# Tuning a nanobody against a Zooshikella monooxygenase

The target is antibiotic biosynthesis monooxygenase from Zooshikella.

Target sequence: MMIKVIVSRQLSEGVEPNYEILLKEALQTVVIASGFISAESLVDVNDANHRLLISHWTDIQSWQKWLYSEARKNLVGQIRPMLCYEEEVKIYIHSEQHLGLVSVTPHR

Starting nanobody, numbered sequentially along the chain: QVQLQESGGGLVQAGGSLRLSCAASGRLSDVAFMGWFRKAPGKEREFVAAIDLDDDNTYYADSVKGRFAFSRDNAKNTVYLQMNSLKPEDTAVYYCVATRIVKGRSRPNRFNDYWGQGTQVTVSS

Here is the predicted structure of the unmutated complex.
Amino acid sequence: MMIKVIVSRQLSEGVEPNYEILLKEALQTVVIASGFISAESLVDVNDANHRLLISHWTDIQSWQKWLYSEARKNLVGQIRPMLCYEEEVKIYIHSEQHLGLVSVTPHR
Amino acid sequence: QVQLQESGGGLVQAGGSLRLSCAASGRLSDVAFMGWFRKAPGKEREFVAAIDLDDDNTYYADSVKGRFAFSRDNAKNTVYLQMNSLKPEDTAVYYCVATRIVKGRSRPNRFNDYWGQGTQVTVSS
Repeated sequence: MMIKVIVSRQLSEGVEPNYEILLKEALQTVVIASGFISAESLVDVNDANHRLLISHWTDIQSWQKWLYSEARKNLVGQIRPMLCYEEEVKIYIHSEQHLGLVSVTPHR
Repeated sequence: QVQLQESGGGLVQAGGSLRLSCAASGRLSDVAFMGWFRKAPGKEREFVAAIDLDDDNTYYADSVKGRFAFSRDNAKNTVYLQMNSLKPEDTAVYYCVATRIVKGRSRPNRFNDYWGQGTQVTVSS
């Protein structure tokens, strides 16, 4: 079942150019990961150091394989010193998929 | 608290080398990273290098990769930055930074940074 994964990061001052390089490398690496569909990188308009990476995967197993891969571990290891706190990872499915699994159906 | 004492800065000609040292003292039990940032006149502070103290993996800004090398004393309270092939663009005040991981009620865990006083590196052409 397709999932969206949202990674939220708060960058320290002075790391933005270095982070951009690492992020580009990470995206070039993840595009060949099994089950990867797409990603987009977003910047908070009110805080240029608040970053979101939204990725789409064919299933949670494919995301977990990437999440625990040596490739991701090495890239995140390079990113962690540039953060104000640990990155936050949230996993979502489409609300229609959730409603289809739950007995409550919205009226039109 | 964590206290940091940098040394090893100075004046050097382009192409030369310097070795920066940073001695750490105080509350070190939860320090997860040590690293270097630099501040040049008219520029924002920028990341230079870091070491993860759990596994000794090192990380570098693209502008210094292949020229700078991070290492740690076996006594584990001192880190070094070997700076080779120095360029005038490397001229800056270099700050040692130690990062403690703080577990709290909030998610995610916070990183508290402690900074040294800085050491001047000047690279003449």

All structures and binding outcomes here are computed predictions, not measurements.

## Design 1

Should S106Y+N109D+D113N bind worse than the starting nanobody, our first working design?

Result: Yes, it is predicted to bind far worse.

Of these CDR3 residues, only N109 originally holds the target, through packing and a backbone hydrogen bond with E86. The variant has no reliable pose. Aspartate may repel E86, but the other substitutions could also contribute.

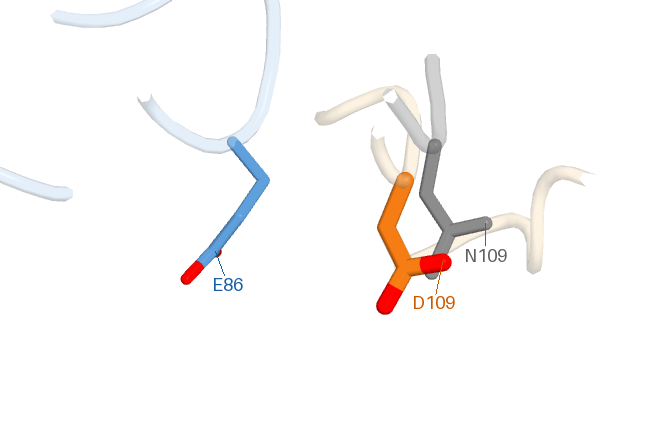
N109D beside target E86, with the old side chain gray, the new one orange and the target blue. Throughout, dashed lines are the polar contacts of just the one model drawn; some don't hold up in repeat predictions, and the text doesn't count them.

## Design 2

Claim: N109H+R110G makes a better binder. Agree or disagree?

Result: Disagree; predicted binding is much weaker.

In the working design, CDR3's N109 pairs with target E86, while R110 grazes target C84 and Y85. No convincing complex emerges after the change. Glycine may loosen the loop, or histidine may fit poorly.

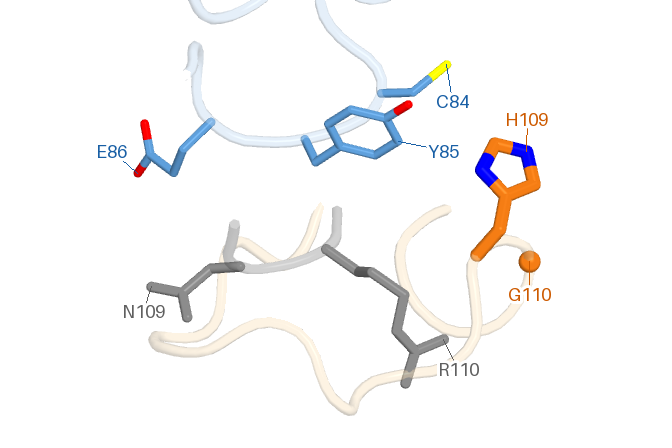
N109H+R110G overlaid on the earlier pose, near target C84, Y85 and E86.

## Design 3

Does F33Y+R107E+N109D bind more tightly than the working design?

Result: No; modeled binding is far weaker.

CDR1's F33 originally rests against target R80, and CDR3's R107 and N109 lie by target E88 and E86. The variant's placement is uncertain, plausibly because two new acids face an already acidic patch.

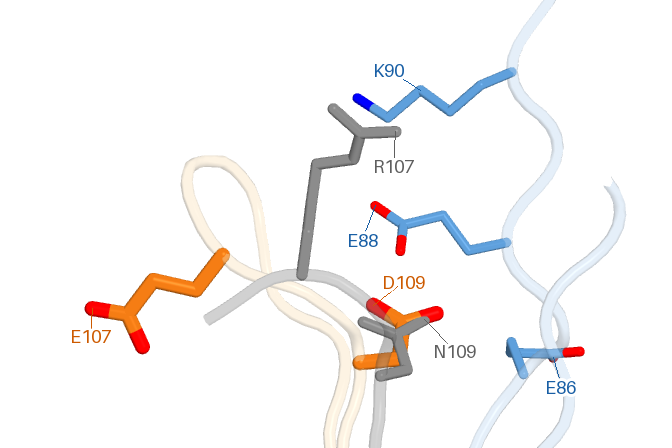
N109D and R107E overlaid on the earlier pose, near target E86, E88 and K90.

## Design 4

What is the expected outcome of D30S+V102E+D113N?

Result: Probably unchanged binding, so the working design stays.

Binder positions 30 (CDR1) and 102 (CDR3) make no lasting contact before or after. CDR3's N113 gains hydrogen bonds to the backbone of target P81 and L83. Lost packing, including binder Y59 against target Q78, may offset that gain.

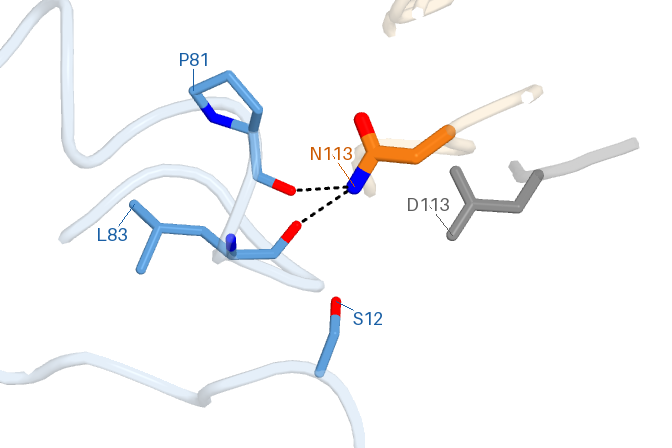
D113N with target S12, P81 and L83.

## Design 5

What verdict does F33W+D52E+R107D earn?

Result: Unfavorable; predicted binding falls sharply.

Binder F33 and, more faintly, CDR2's D52 originally touch target R80, while binder R107 brushes target E88. The variant cannot be placed confidently. Larger side chains may crowd R80, and the new aspartate may repel E88.

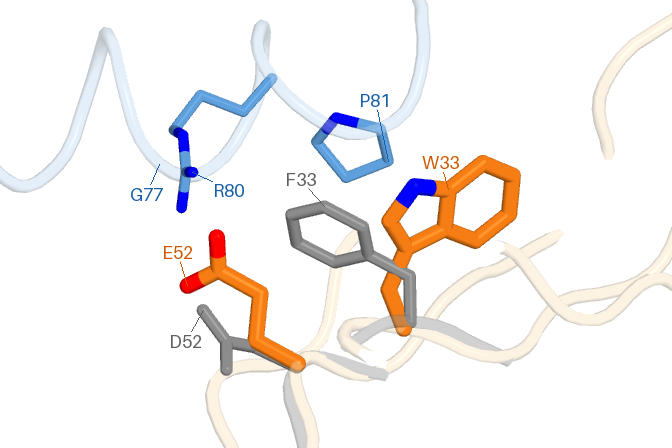
F33W and D52E overlaid on the earlier pose, near target G77, R80 and P81.

## Design 6

Does N57D+S106G+F111P strengthen or weaken the complex?

Result: It greatly weakens the modeled complex.

Binder N57 and S106 have no stable contacts, but CDR3's F111 lies along target residues 83–86 and hydrogen-bonds to the C84 backbone. Proline lacks both the aromatic ring and a backbone NH, which may explain why no dependable pose remains.

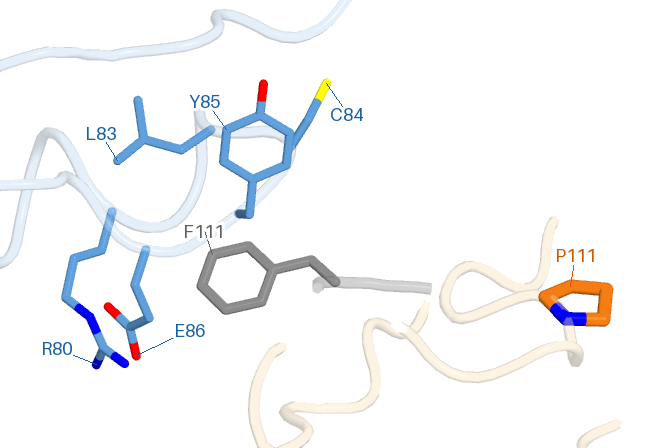
F111P overlaid on the earlier pose, against target R80 and L83 through E86.

## Design 7

Should we expect Y59D+I101M to bind worse than the working design?

Result: Yes, far worse in the prediction.

CDR2's Y59 starts against target G77 and Q78, and CDR3's I101 skims target R80 and E86. The variant finds no clear binding position. Trading tyrosine's broad ring for a small charged group may sacrifice useful packing.

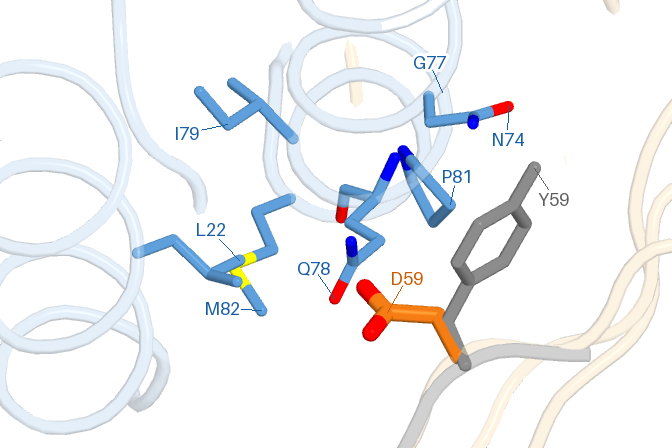
Y59D overlaid on the earlier pose, near target residues including G77 and Q78.

## Design 8

Claim: P108N improves binding. Agree or disagree?

Result: Disagree; computed binding is much worse.

CDR3's P108 sits against target Y85 and E86, and replacing it alone leaves no trustworthy pose. Proline restricts the backbone, so it may shape the loop for the neighboring hydrogen bonds as well as supplying packing.

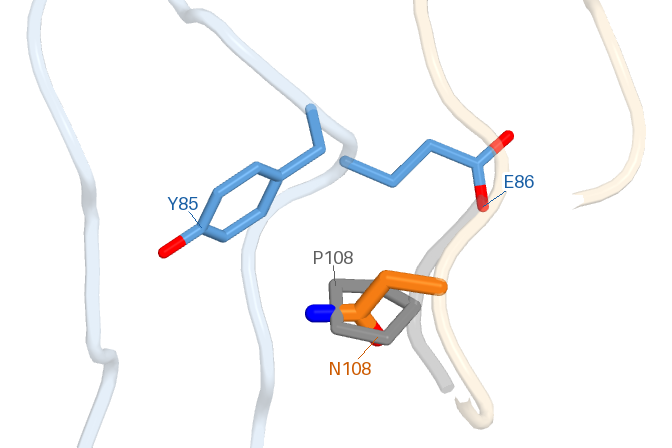
P108N beside target Y85 and E86.

## Design 9

Does Y59L+P108H+N109I grip the target more tightly?

Result: No; predicted binding is far weaker.

All three replaced residues touch the target: Y59 at G77 and Q78, and the CDR3 pair around Y85 and E86. The new arrangement is unresolved. Given design 8, losing the proline could be enough.

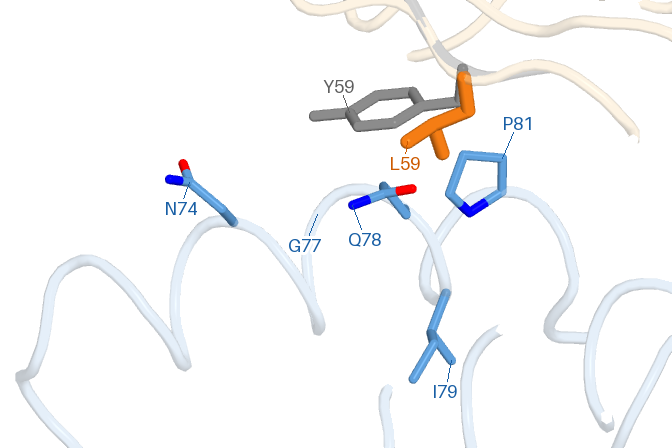
Y59L overlaid on the earlier pose, near target N74, G77 and Q78.

## Design 10

What outcome should we expect from I101R?

Result: Probably greatly diminished binding.

CDR3's I101 only lightly touches target R80 and E86, yet arginine here leaves no credible pose. Its length, or its positive charge near R80, may outweigh any attraction to E86.

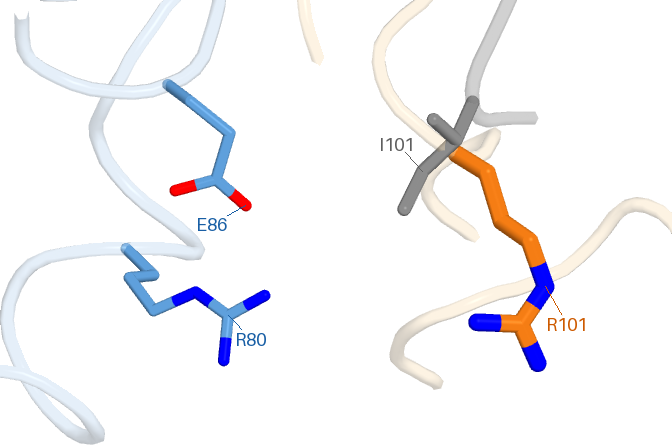
I101R with target R80 and E86.

## Design 11

What is the verdict on F33I+N57D+T99V?

Result: Favorable; predicted binding rises greatly, and this becomes the working design.

CDR2's D57 forms a salt bridge with target K73, where asparagine had no steady partner. Binder I33 keeps the packing on target R80, and CDR3's V99 newly grazes target P81. The charge pair is an appealing explanation, though this design does not isolate it.

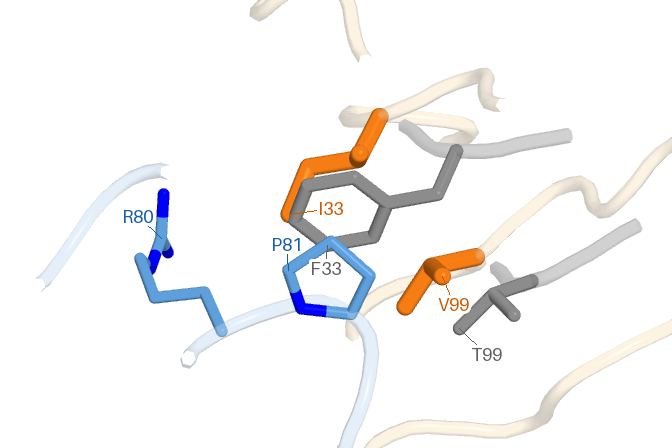
F33I and T99V beside target R80 and P81.

## Design 12

Does D55N strengthen or weaken the complex?

Result: It is predicted to weaken it.

CDR2's D55 also forms a salt bridge with target K73 in the working design. Asparagine is similar in size but neutral, and the contact disappears, suggesting that the charge matters.

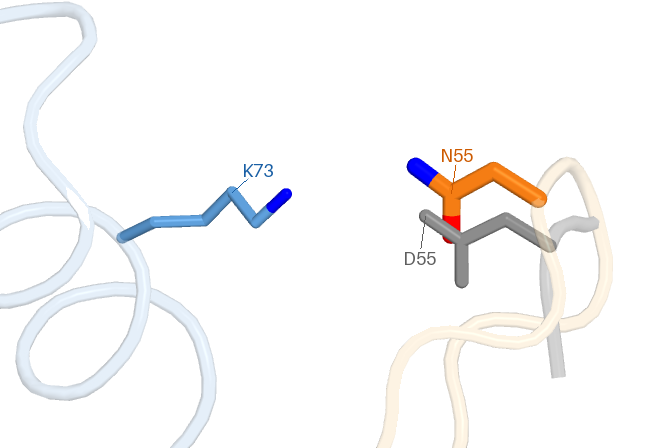
D55N beside target K73.

## Design 13

Should T58I bind worse than the working design?

Result: No, it is expected to bind better, and it is carried forward.

Neither side chain at this CDR2 position contacts the target steadily, so local contacts do not explain the gain. The effect may be indirect: binder I33 now reaches target P81 and framework R45 gains a backbone hydrogen bond with target G14, although binder F47 leaves target M82.

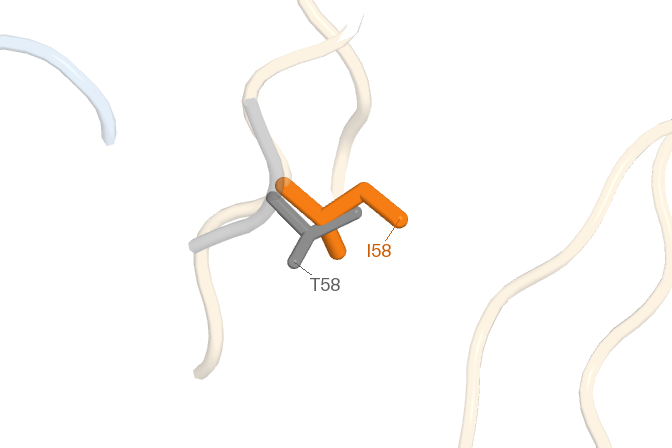
T58I, with no target residue close enough to draw.

## Design 14

Claim: L28T+I33F+D113H beats the working design. Agree or disagree?

Result: Disagree; predicted binding is about equal, and the substitutions are dropped.

CDR1 position 28 stays out of contact. Binder H113 turns a glancing touch into a hydrogen bond to the backbone of target P81, while binder F33 keeps target R80 but loses P81. These effects may cancel.

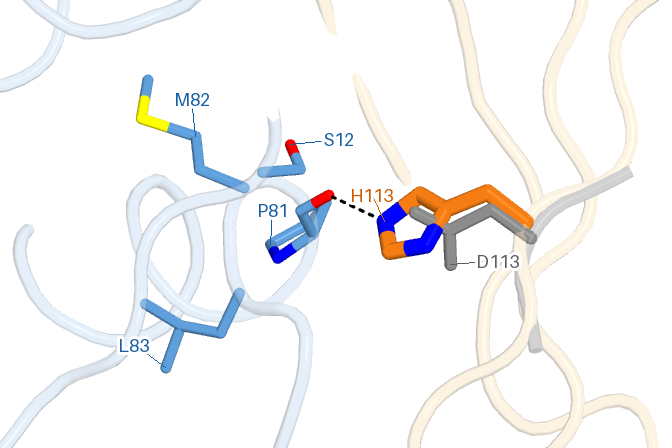
D113H with target S12, P81, M82 and L83.

## Design 15

Does I33F+D57N bind more tightly?

Result: No; computed binding is much weaker.

Restoring these starting residues removes the salt bridges from both binder positions 55 and 57 to target K73. Position 33 also loses target P81. Since I33F is tolerated within design 14, the missing charge is the likelier cause.

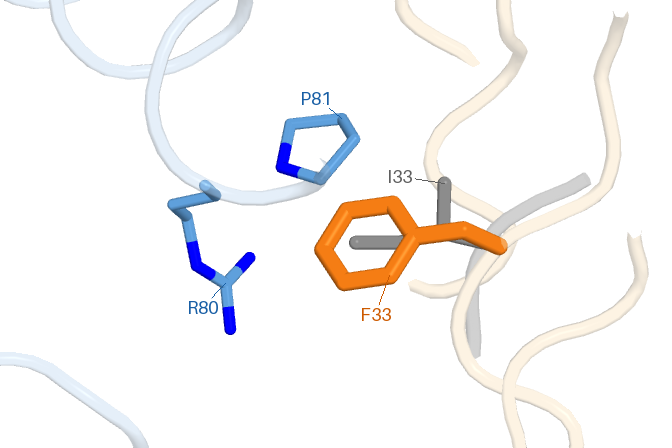
I33F beside target R80 and P81.

## Design 16

What is the expected effect of A50P+D52E+F111I?

Result: Probably a large loss of binding.

In the working design, CDR2's A50 brushes target P81, D52 forms a salt bridge with target R80, and F111 covers target R80 and residues 83–86. The variant has no settled pose. Backbone strain from proline, a longer acid or isoleucine's branching could each be responsible.

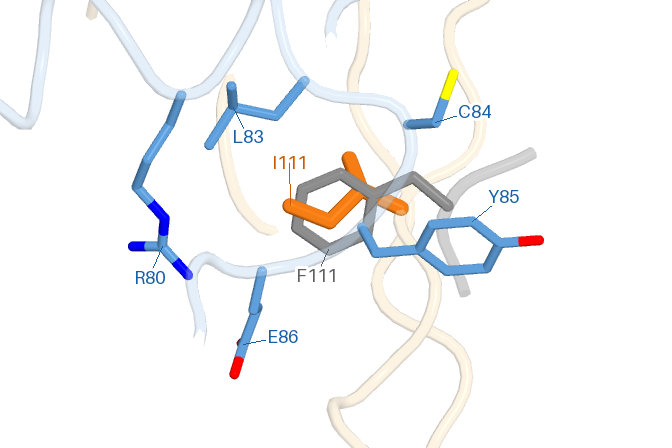
F111I against target R80 and L83 through E86.

## Design 17

What verdict should A50R receive?

Result: Unfavorable; modeled binding drops steeply.

The binder's small A50 just reaches target P81, and with arginine the complex cannot be modeled reliably. There may be too little room, and the added positive charge may suit nearby target K73 poorly.

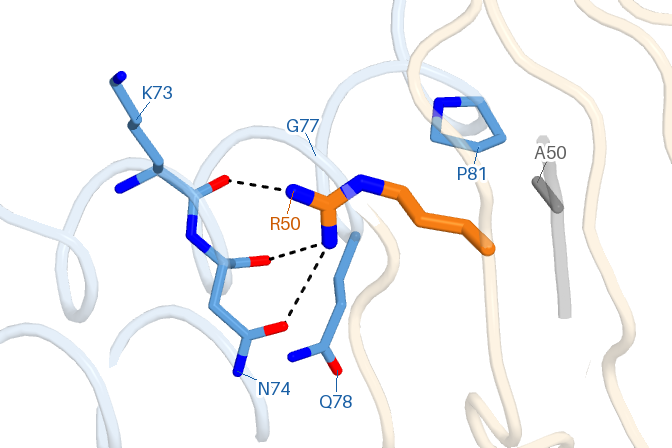
A50R among target K73, N74, G77, Q78 and P81.

## Design 18

Does F111V strengthen or weaken the complex?

Result: It weakens it greatly in the prediction.

Binder V111 retains the backbone hydrogen bond with target C84 but no longer packs against R80 or L83. Framework contacts with target G14 also disappear. Valine seems too short for this site, despite new CDR3 contacts with target P81 and E86.

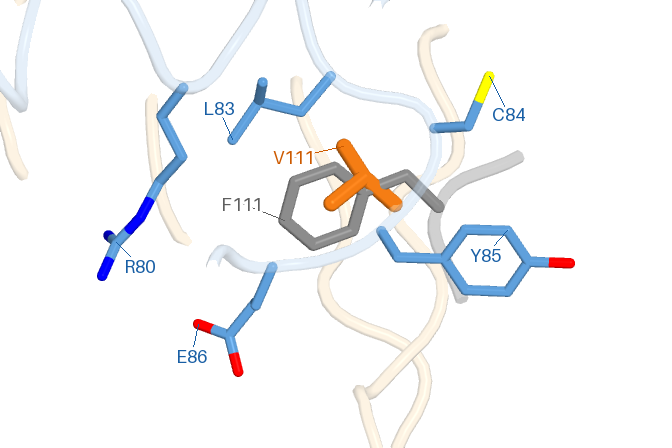
F111V against target R80 and L83 through E86.

## Design 19

Should F111L+D113H bind worse than the working design?

Result: No, it is predicted to bind better, and both substitutions are kept.

Binder L111 gives up target R80 but, unlike valine, still covers residues 83–86, and the C84 backbone bond persists. Binder H113 bonds to the backbone of target P81, and Y59 gains packing on target K73. Both gains also appear in design 14 without net benefit, so leucine may matter, but neither substitution is tested alone.

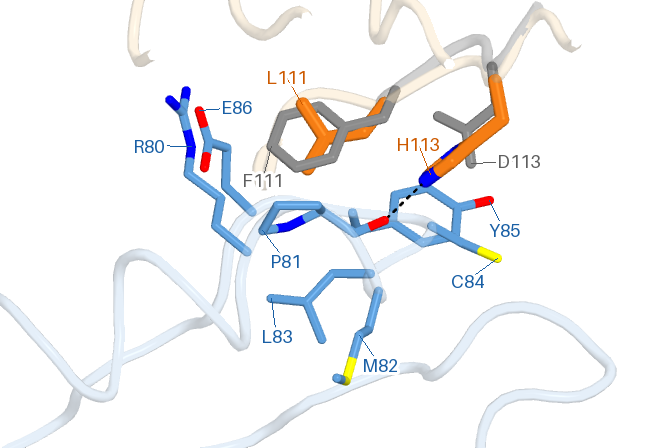
F111L+D113H along target R80 through E86.

## What this target wants

Design 19 is the overall best. It carries F33I+N57D+T58I+T99V+F111L+D113H and is predicted to bind far better than the start, with a confidently modeled interface.

Final sequence: QVQLQESGGGLVQAGGSLRLSCAASGRLSDVAIMGWFRKAPGKEREFVAAIDLDDDDIYYADSVKGRFAFSRDNAKNTVYLQMNSLKPEDTAVYYCVAVRIVKGRSRPNRLNHYWGQGTQVTVSS

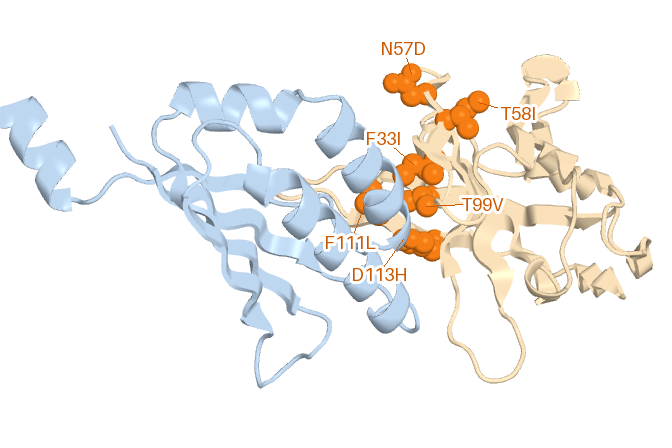
The final complex, with the target pale blue, the binder pale orange and the changed side chains as orange spheres.

The predictions favor a CDR3 that lies along target residues 83–86, with backbone hydrogen bonds from binder positions 109 and 111. They favor proline at 108 and a hydrophobic side chain at 111 long enough to reach target L83, such as leucine or phenylalanine.

In CDR2 they favor acids facing the target's basic helix residues: D55 and D57 for K73, and D52 for R80. Binder I33 and Y59 add packing, and I58 appears to help indirectly. The framework contributes too, with F37 and F47 against target P81 and R45 bonding to the backbone of target E13 and G14.

The models argue against neutralizing binder D55 or D57, replacing P108, shrinking position 111 to valine, or placing arginine at 50 or 101. Acids at binder positions 107 and 109, near target E88 and E86, also look risky, though that evidence comes only from combined substitutions.